Side-chain swaps in a minibinder against a Microbacterium VapC ribonuclease

The target is a PIN domain ribonuclease of the VapC toxin family from Microbacterium, and the sequence used here may be one domain of the protein. The site combines a leucine-rich surface with loops, a short stretch of strand and several charged side chains. Every structure and binding outcome here is a computed prediction, with no experimental measurement behind it.

Target sequence: MILLDTNVLIRLDAVRLPPADVALSAIAYSELQLGVERATDPALRRRRRNELMRLSALLEADWLPFDQAAADGYARLASRVILNRPARARSKDIMLAGHAYALGAAVLTFNPKDFELVSDEVEIIVPELR

Starting binder, 64 residues in three helices: ISMAKVLIVILYKLIARLEKKGMEEVAEFFIKQVEKADDMKDEKEKVEVLNDLIDEISEVLKSI

A model of the two together, with the target as the first chain:
């Protein structure tokens, strides 16, 4: 099982995807929706909203909730990160990694450096580009 | 959801771009290849074939 980071989701056509079951996290959804809400230009915001809705519909996306098991996985990982990097411990990257930990999933991302502090607990996969 | 389903969704998006550019015979070729790949039973082999099809259709789209 592979949990997709936001940076992979926005460029699915640019990656050579491996054989696996795919999981989608509410954390990645929240990042996509944040991108919609940050657009101050109404036309840009409407375009980004439509793109997110289309992506979700095309994938028949089941955005997995950040439930109690995901929160437990997050807290486990963040407790180790917070000792030296308190701002990073509260990042979406550590929350996403905690969700992957709870699922027994790897994280597929273009930015493995964002996960380096937890890569001993969660498998981090960098996709092959096309 | 399976990775094969994700790749098929990407392929139909790219096929629609071929159709929009008036390359209907090329688009029909790729539709048949996607349908053939979707019938495969080995999931690893299916994903490899679907990835190769994306590479091929992307090359066609770059050339036009």
């Amino acid at each position: 099982m592979i949990l997709l980071d936001t940076n992979v989701l926005i460029r699915l056509d640019a990656v050579r995807l491996p054989p696996a079951d795919v999981a989608l996290s509410a954390i990645a959804y929240s990042e996509l929706q944040l991108g919609v809400e940050r657009a101050t230009d109404p036309a840009l915001r409407r375009r980004r909203r439509n793109e997110l809705m289309r992506l979700s519909a095309l994938l028949e996306a089941d955005w997995l909730p950040f439930d109690q098991a995901a929160a437990d996985g997050y807290a486990r990982l963040a407790s180790r990160v917070i000792l030296n990097r308190p701002a990073r411990a509260r990042s979406k990257d550590i929350m996403l990694a905690g969700h992957a930990y709870a699922l027994g999933a790897a994280v597929l991302t273009f930015n493995p450096k964002d996960f380096e502090l937890v890569s001993d607990e969660v498998e981090i996969i960098v996709p092959e580009l096309r | 959801i399976s990775m094969a389903k994700v790749l098929i969704v990407i392929l139909y998006k790219l096929i629609a771009r071929l159709e929009k550019k008036g390359m209907e015979e090329v688009a029909e070729f790729f539709i048949k290849q996607v349908e053939k790949a979707d019938d495969m039973k080995d999931e690893k082999e299916k994903v490899e074939v679907l990835n190769d099809l994306i590479d091929e259709i992307s090359e066609v789209l770059k050339s036009i």

At the start, the binder's I1 and M3 form backbone hydrogen bonds with target V22 and A20. Binder helix 1 lays M3, V6, L7, V9 and I10 across a patch that includes target L12, L17, L58 and L59. Binder helix 3 brings N51, D52 and D55 up to target R16 and R130. Each mutant is built on the running best and compared with it, and all swaps are in the binder.

Mutant 1. With I54V and D55S, the direction of predicted binding is upward. Both positions lie in helix 3. The smaller V54 still rests against target R130, while S55 replaces the aspartate's salt bridges to target R16 and R130 with a hydrogen bond to R130. Binder I1 also gains contact with target V22. Those salt bridges appear dispensable, perhaps because exposed charges are already well served by water, although neither swap is tested alone. Both carry forward into the running best.

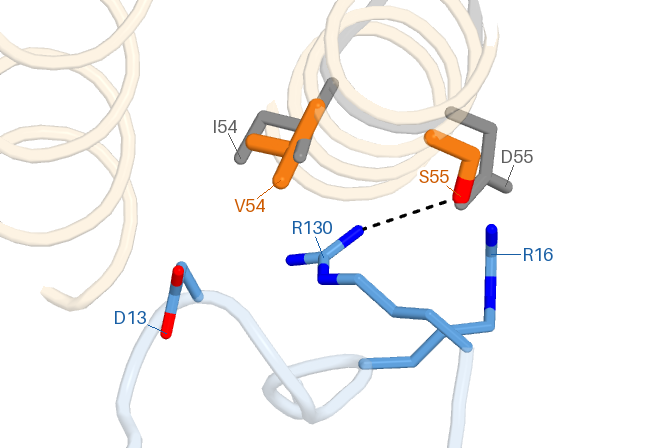
I54V and D55S near target D13, R16 and R130, with old side chains in gray, new ones in orange and target residues in blue. Throughout, dashed lines are the polar contacts of just the one model drawn; the text follows the consensus of the predictions, so the two can differ.

Mutant 2. In the K13F and S58R variant, the binder's predicted hold on the target is stronger. K13 in helix 1 has no lasting contact, whereas F13 lies against target R54, L55 and L58. In helix 3, S58 only grazes target D13, whereas R58 forms a salt bridge with it, hydrogen bonds to its backbone and touches target A14. Binder V54 now meets target D13 too. A nonpolar ring on leucines and a long positive side chain at an aspartate are both plausible sources of the gain. The pair joins the running best.

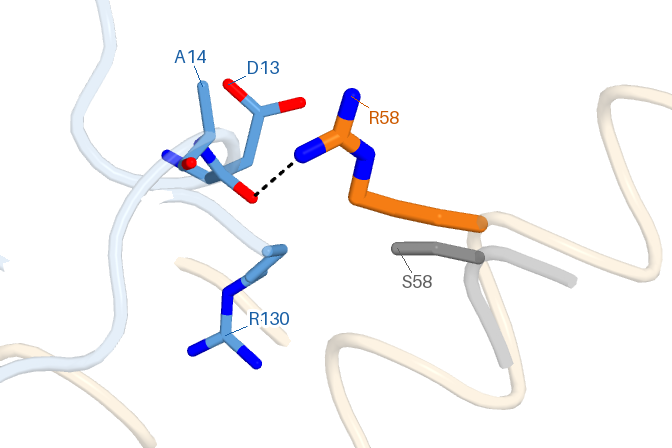
S58R with target D13, A14 and R130.

Mutant 3. Predicted binding, given V9N and S55R, stays about level. V9 in helix 1 covers target L58 and L59; N9 gives up L59 but hydrogen bonds to target E60 and the L58 backbone. R55 loses the serine's bond to target R130 and puts positive charge near target R16. Binder I1, M3 and K5 gain contacts, while V6 leaves target L12 and F13 leaves target L55 and L58. Gains and losses may roughly cancel. The running best is unchanged.

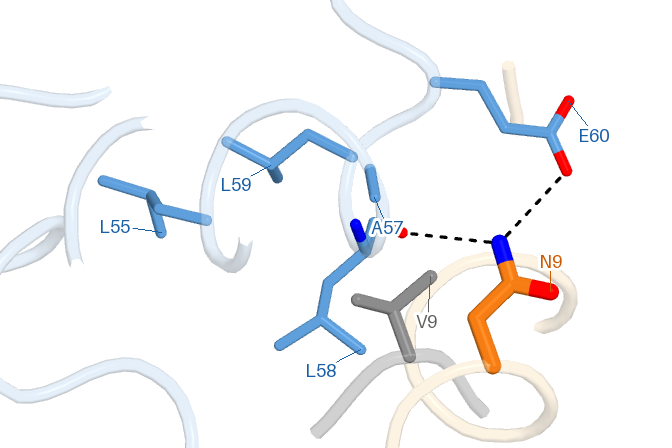
V9N with target L55, A57, L58, L59 and E60.

Mutant 4. For L7I and V9A, both in helix 1, the modelled direction of binding is downward. I7 touches target L17 as the leucine does, but A9 reaches only target L58 and loses L59. Binder V6 and F13 shed the same leucine contacts as in mutant 3. This time position 9 offers no hydrogen bonds in exchange, which may explain the difference, though L7I could contribute. Neither swap is kept.

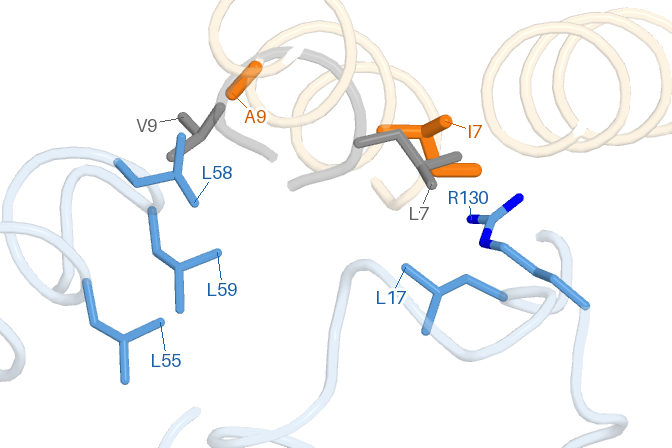
L7I and V9A with target L17, L55, L58, L59 and R130.

Mutant 5. In the V6A variant, the binder's predicted hold is far weaker, and no reliable bound arrangement emerges. V6 in helix 1 sits among target L12, V22 and L59. Alanine lacks the branches that fill this space, so it probably leaves a gap in the middle of the nonpolar interface. Since this is the only swap, the loss belongs to position 6. The valine stays.

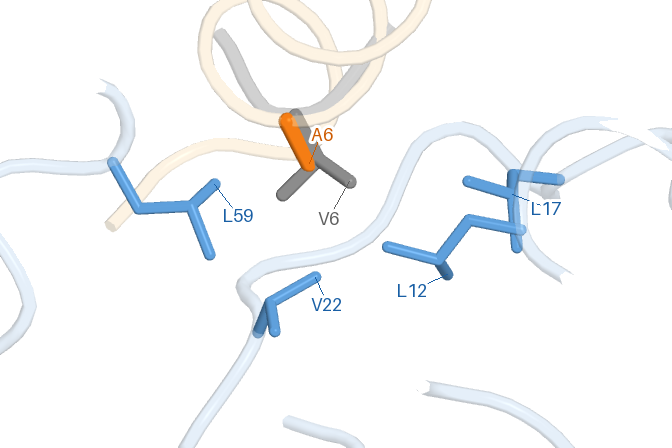
V6A with target L12, L17, V22 and L59.

Mutant 6. Computed binding, given I1M, M3I, V9I and F13Y, drops sharply. At the N-terminus, M1 and I3 preserve the backbone bonds. The M1 side chain moves from target V22 to L59, and I3 adds target I2 and A20 to the methionine's neighbors. Further along helix 1, I9 loses target L59, Y13 only brushes target R54 and L58, and binder V6 loses target L12. Poorer cover of the leucines is a likely cause, but no single swap can be blamed. All four are discarded.

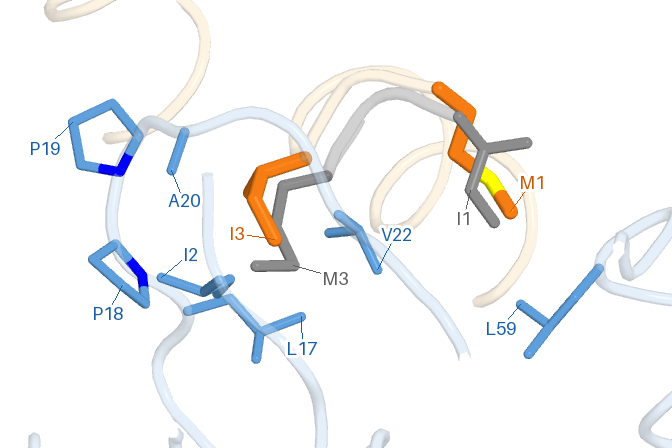
I1M and M3I with target I2, L17, P18, P19, A20, V22 and L59.

Mutant 7. With L7V, V9D, I10P and R58E, predicted binding heads steeply downward, and the binder cannot be placed with confidence. In the running best, L7 meets target L17, V9 meets target L58 and L59, I10 meets target L12 and D13, and R58 pairs with that same D13. Valine shortens the reach at position 7, aspartate puts a charge against leucines, proline tends to break a helix, and glutamate would repel the target aspartate. Any of these could do harm, and none is kept.

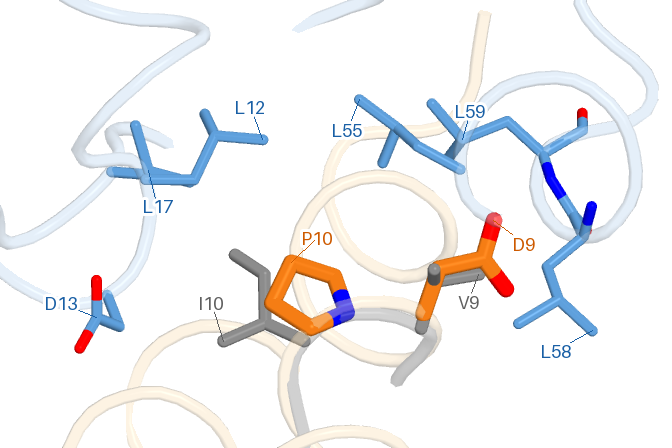
V9D and I10P, laid onto the earlier design's pose, with target L12, D13, L17, L55, L58 and L59.

Mutant 8. In the F13L and R58Y variant, the modelled hold on the target is weaker. Binder L13 keeps target L58 but misses target R54 and L55, which the ring reaches. Y58 scarcely meets target D13, so the arginine's salt bridge and hydrogen bond are gone, and binder V54 loses that residue as well. Reach at position 13 and charge at position 58 may both matter. The running best retains F13 and R58.

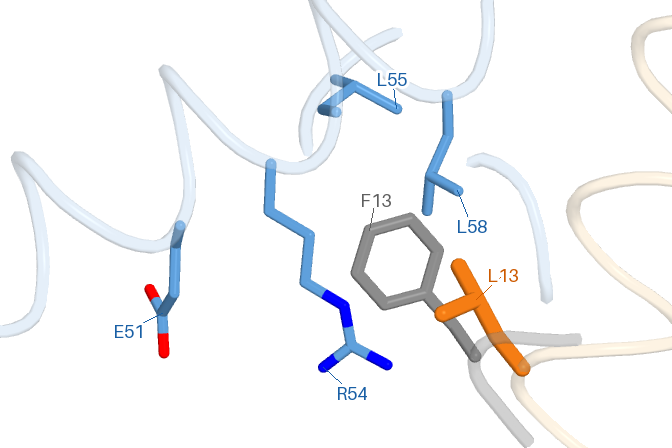
F13L with target E51, R54, L55 and L58.

Mutant 9. Predicted binding, given A16E and V54N, drops. In helix 1, E16 forms a salt bridge to target R54 where the alanine has no regular partner, and binder R17 gains one to target D13. In helix 3, however, N54 makes only glancing contact where the valine rests on target D13 and R130, and binder N51 loses its hydrogen bonds to R130. The new charge pairs seem not to repay the looser fit around target R130. Both swaps are set aside.

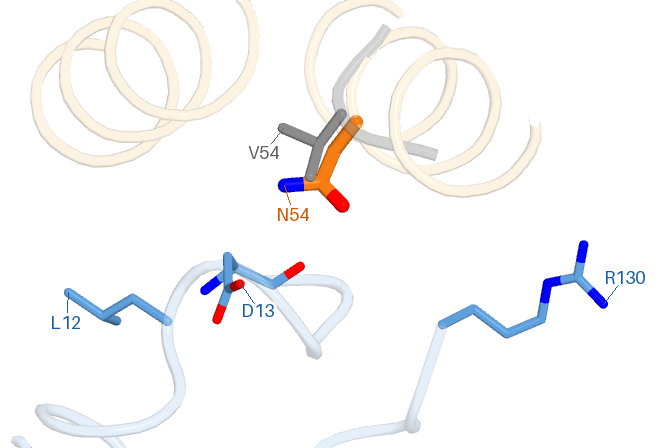
V54N with target L12, D13 and R130.

Mutant 10. For I1P, S2P, E24N and Q33E, the computed direction of binding is downward. In the N-terminal loop, P1 keeps both the backbone bond and the side-chain contact with target V22, and position 2 remains marginal. Positions 24 and 33 in helix 2 have no sustained target contact before or after. Binder V6 loses target L12 and F13 loses target L55, but the contacts do not reveal which swap is responsible. The running best stands.

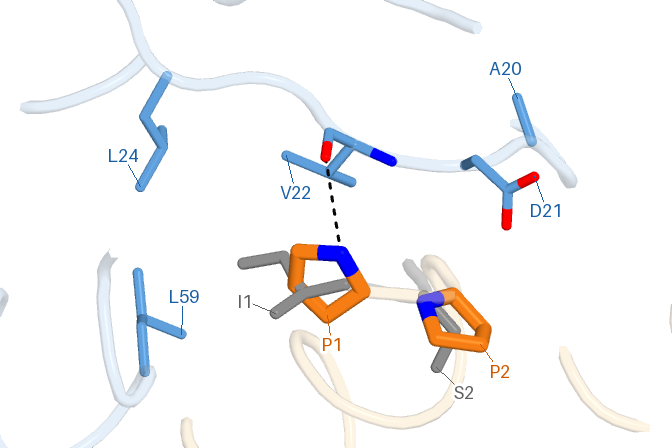
I1P and S2P with target A20, D21, V22, L24 and L59.

Mutant 11. In the I1A and R58T variant, the binder's expected hold is much weaker. A1 keeps the backbone bond to target V22 but loses the side-chain contact. T58 is short and uncharged, and hardly reaches target D13. Binder V6 and F13 also lose contacts with the target leucines. Trimming side chains at both ends of the interface may unsettle the whole binder, and neither swap is kept.

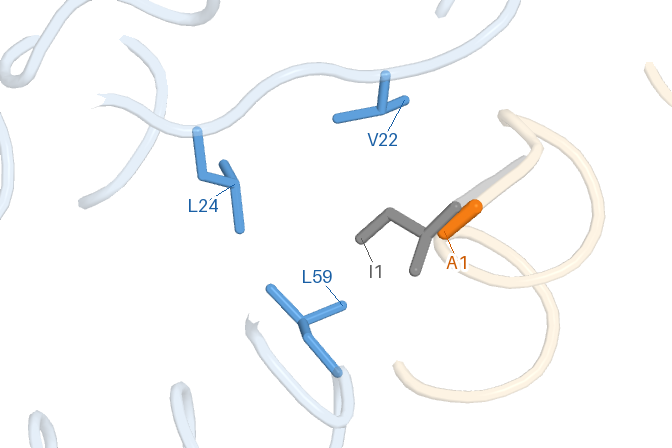
I1A with target V22, L24 and L59.

Mutant 12. Predicted binding, given Y12I, rises. Y12 in helix 1 has no persistent target contact, and I12 lightly touches target R54 and L58. The gain belongs to this lone swap, but so faint a contact hardly explains it. A compact nonpolar side chain may simply sit better at the rim of the leucine patch. I12 enters the running best.

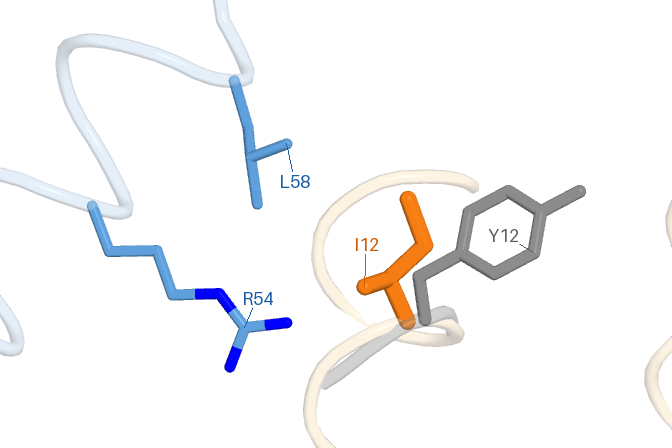
Y12I with target R54 and L58.

Mutant 13. With N51G and D52Y in helix 3, the direction of predicted binding is steeply downward, and no dependable complex is found. N51 lies against target R16 and R130 and hydrogen bonds to R130 and the target L17 backbone, while D52 forms a salt bridge with R16. Glycine has no side chain and favors a helix poorly, and tyrosine carries no negative charge. Together they probably dismantle this polar attachment. Both are rejected.

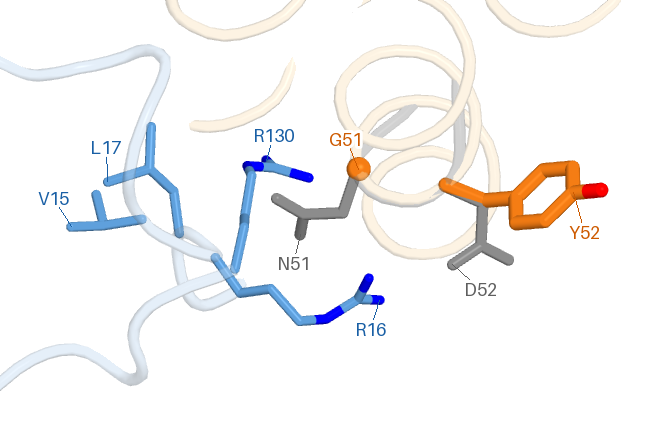
N51G and D52Y, laid onto the earlier design's pose, with target V15, R16, L17 and R130.

Mutant 14. In the V47I and R58F variant, the modelled hold on the target is far weaker. Both positions are in helix 3. I47 meets target P19 just as the valine does, whereas F58 only skims target D13 and can supply neither the salt bridge nor the side-chain hydrogen bond. Losing the arginine is the likelier cause, in line with mutants 7, 8 and 11, although it is never removed alone. The running best is unchanged.

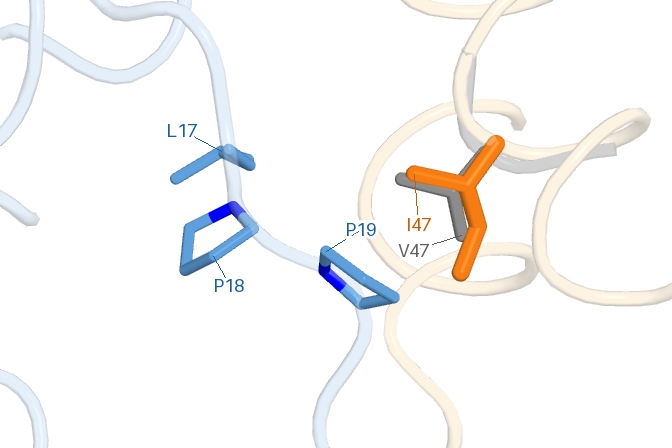
V47I with target L17, P18 and P19.

Mutant 15. Computed binding, given V9F and D52L, drops heavily. F9 extends the valine's contacts with target L58 and L59 to target R54 and L55, but binder F13 loses target L55 and K5 loses target L59. L52 gives up the salt bridge to target R16 and finds no replacement. The new ring may crowd its neighbors, the missing charge may be costly, or both. A wider spread of contacts does not guarantee a better design, and neither swap is kept.

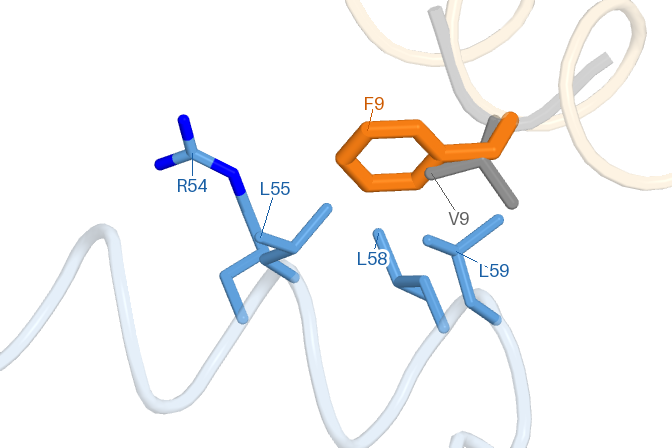
V9F with target R54, L55, L58 and L59.

Mutant 16. For I1P and D39K, predicted binding moves upward. In the running best, I1 now leans on target L24; P1 touches both L24 and target V22 and preserves the backbone bond. Position 39 in helix 2 stays clear of the target, and binder K5 loses its salt bridge to target E60. Proline's rigid ring may suit the terminus, but it also appears in mutant 10, which fares worse, so the credit is uncertain. Both swaps carry forward.

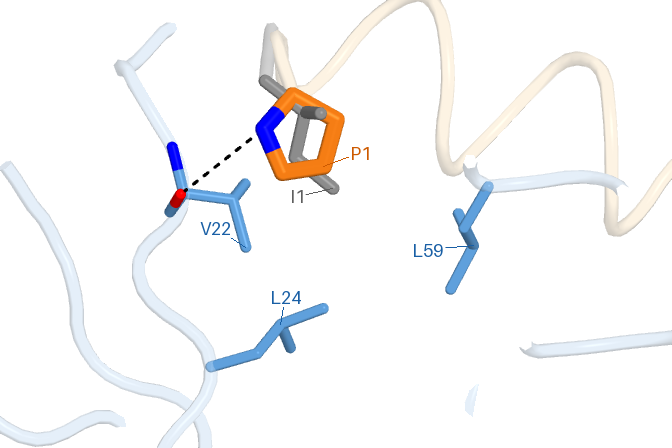
I1P with target V22, L24 and L59.

Mutant 17. In the I10V, E24N, E43R and K62A variant, the binder's predicted hold is stronger. V10 in helix 1 keeps the isoleucine's contacts with target L12 and D13. In helix 3, R43 forms a salt bridge to target D21, which the like-charged glutamate cannot do. Positions 24 and 62 remain out of regular contact. Binder K5 regains its bridge to target E60, and L14 now touches target D13. The added charge pairs and a closer fit may both help, and all four swaps are kept.

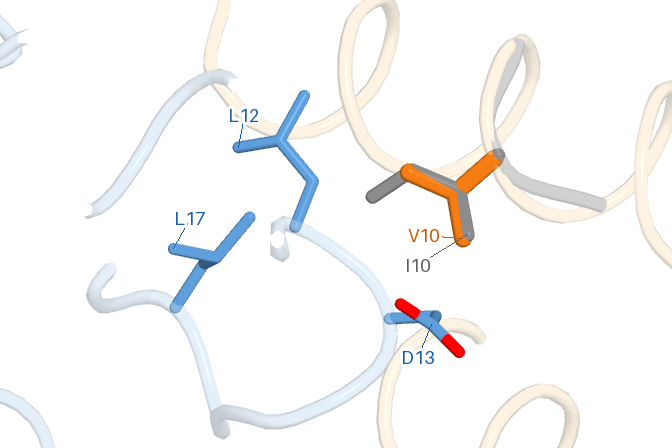
I10V with target L12, D13 and L17.

Mutant 17 is the best design overall, with a confidently modelled interface and predicted binding far above that of the start.

Final binder sequence: PSMAKVLIVVLIFLIARLEKKGMNEVAEFFIKQVEKADKMKDRKEKVEVLNDLVSEIREVLASI

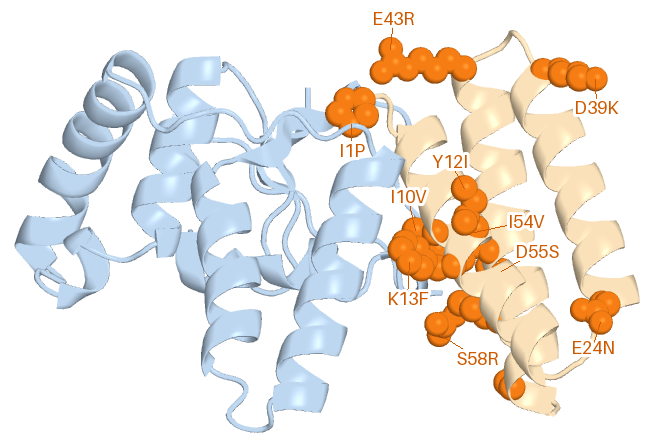
The final complex, with the target in pale blue, the binder in pale orange and side chains that differ from the start as orange spheres.

For this target, the predictions favor a closely fitted nonpolar face on binder helix 1. V6, set among target L12, V22 and L59, has the clearest support. Around it, M3 and L7 cover target L17, valines suit positions 9 and 10, and I12 and F13 extend the cover over target L58, with the ring also reaching target R54 and L55. At the N-terminus, binder positions 1 and 3 keep backbone bonds to target V22 and A20, with proline acceptable at position 1.

On helix 3, the predictions favor polar groups matched to specific partners: R58 for target D13, N51 for target R130 and the L17 backbone, D52 for target R16, and possibly R43 for target D21. The compact V54 and S55 fit beside target R130, and V47 covers target P19.

The clearest thing to avoid is shrinking binder V6 to alanine. Designs also fare worse when they replace R58, F13 or D52, put glycine at position 51 or proline within helix 1, or make position 9 smaller, bulkier or charged. Those warnings come from combined swaps, so each is less certain on its own.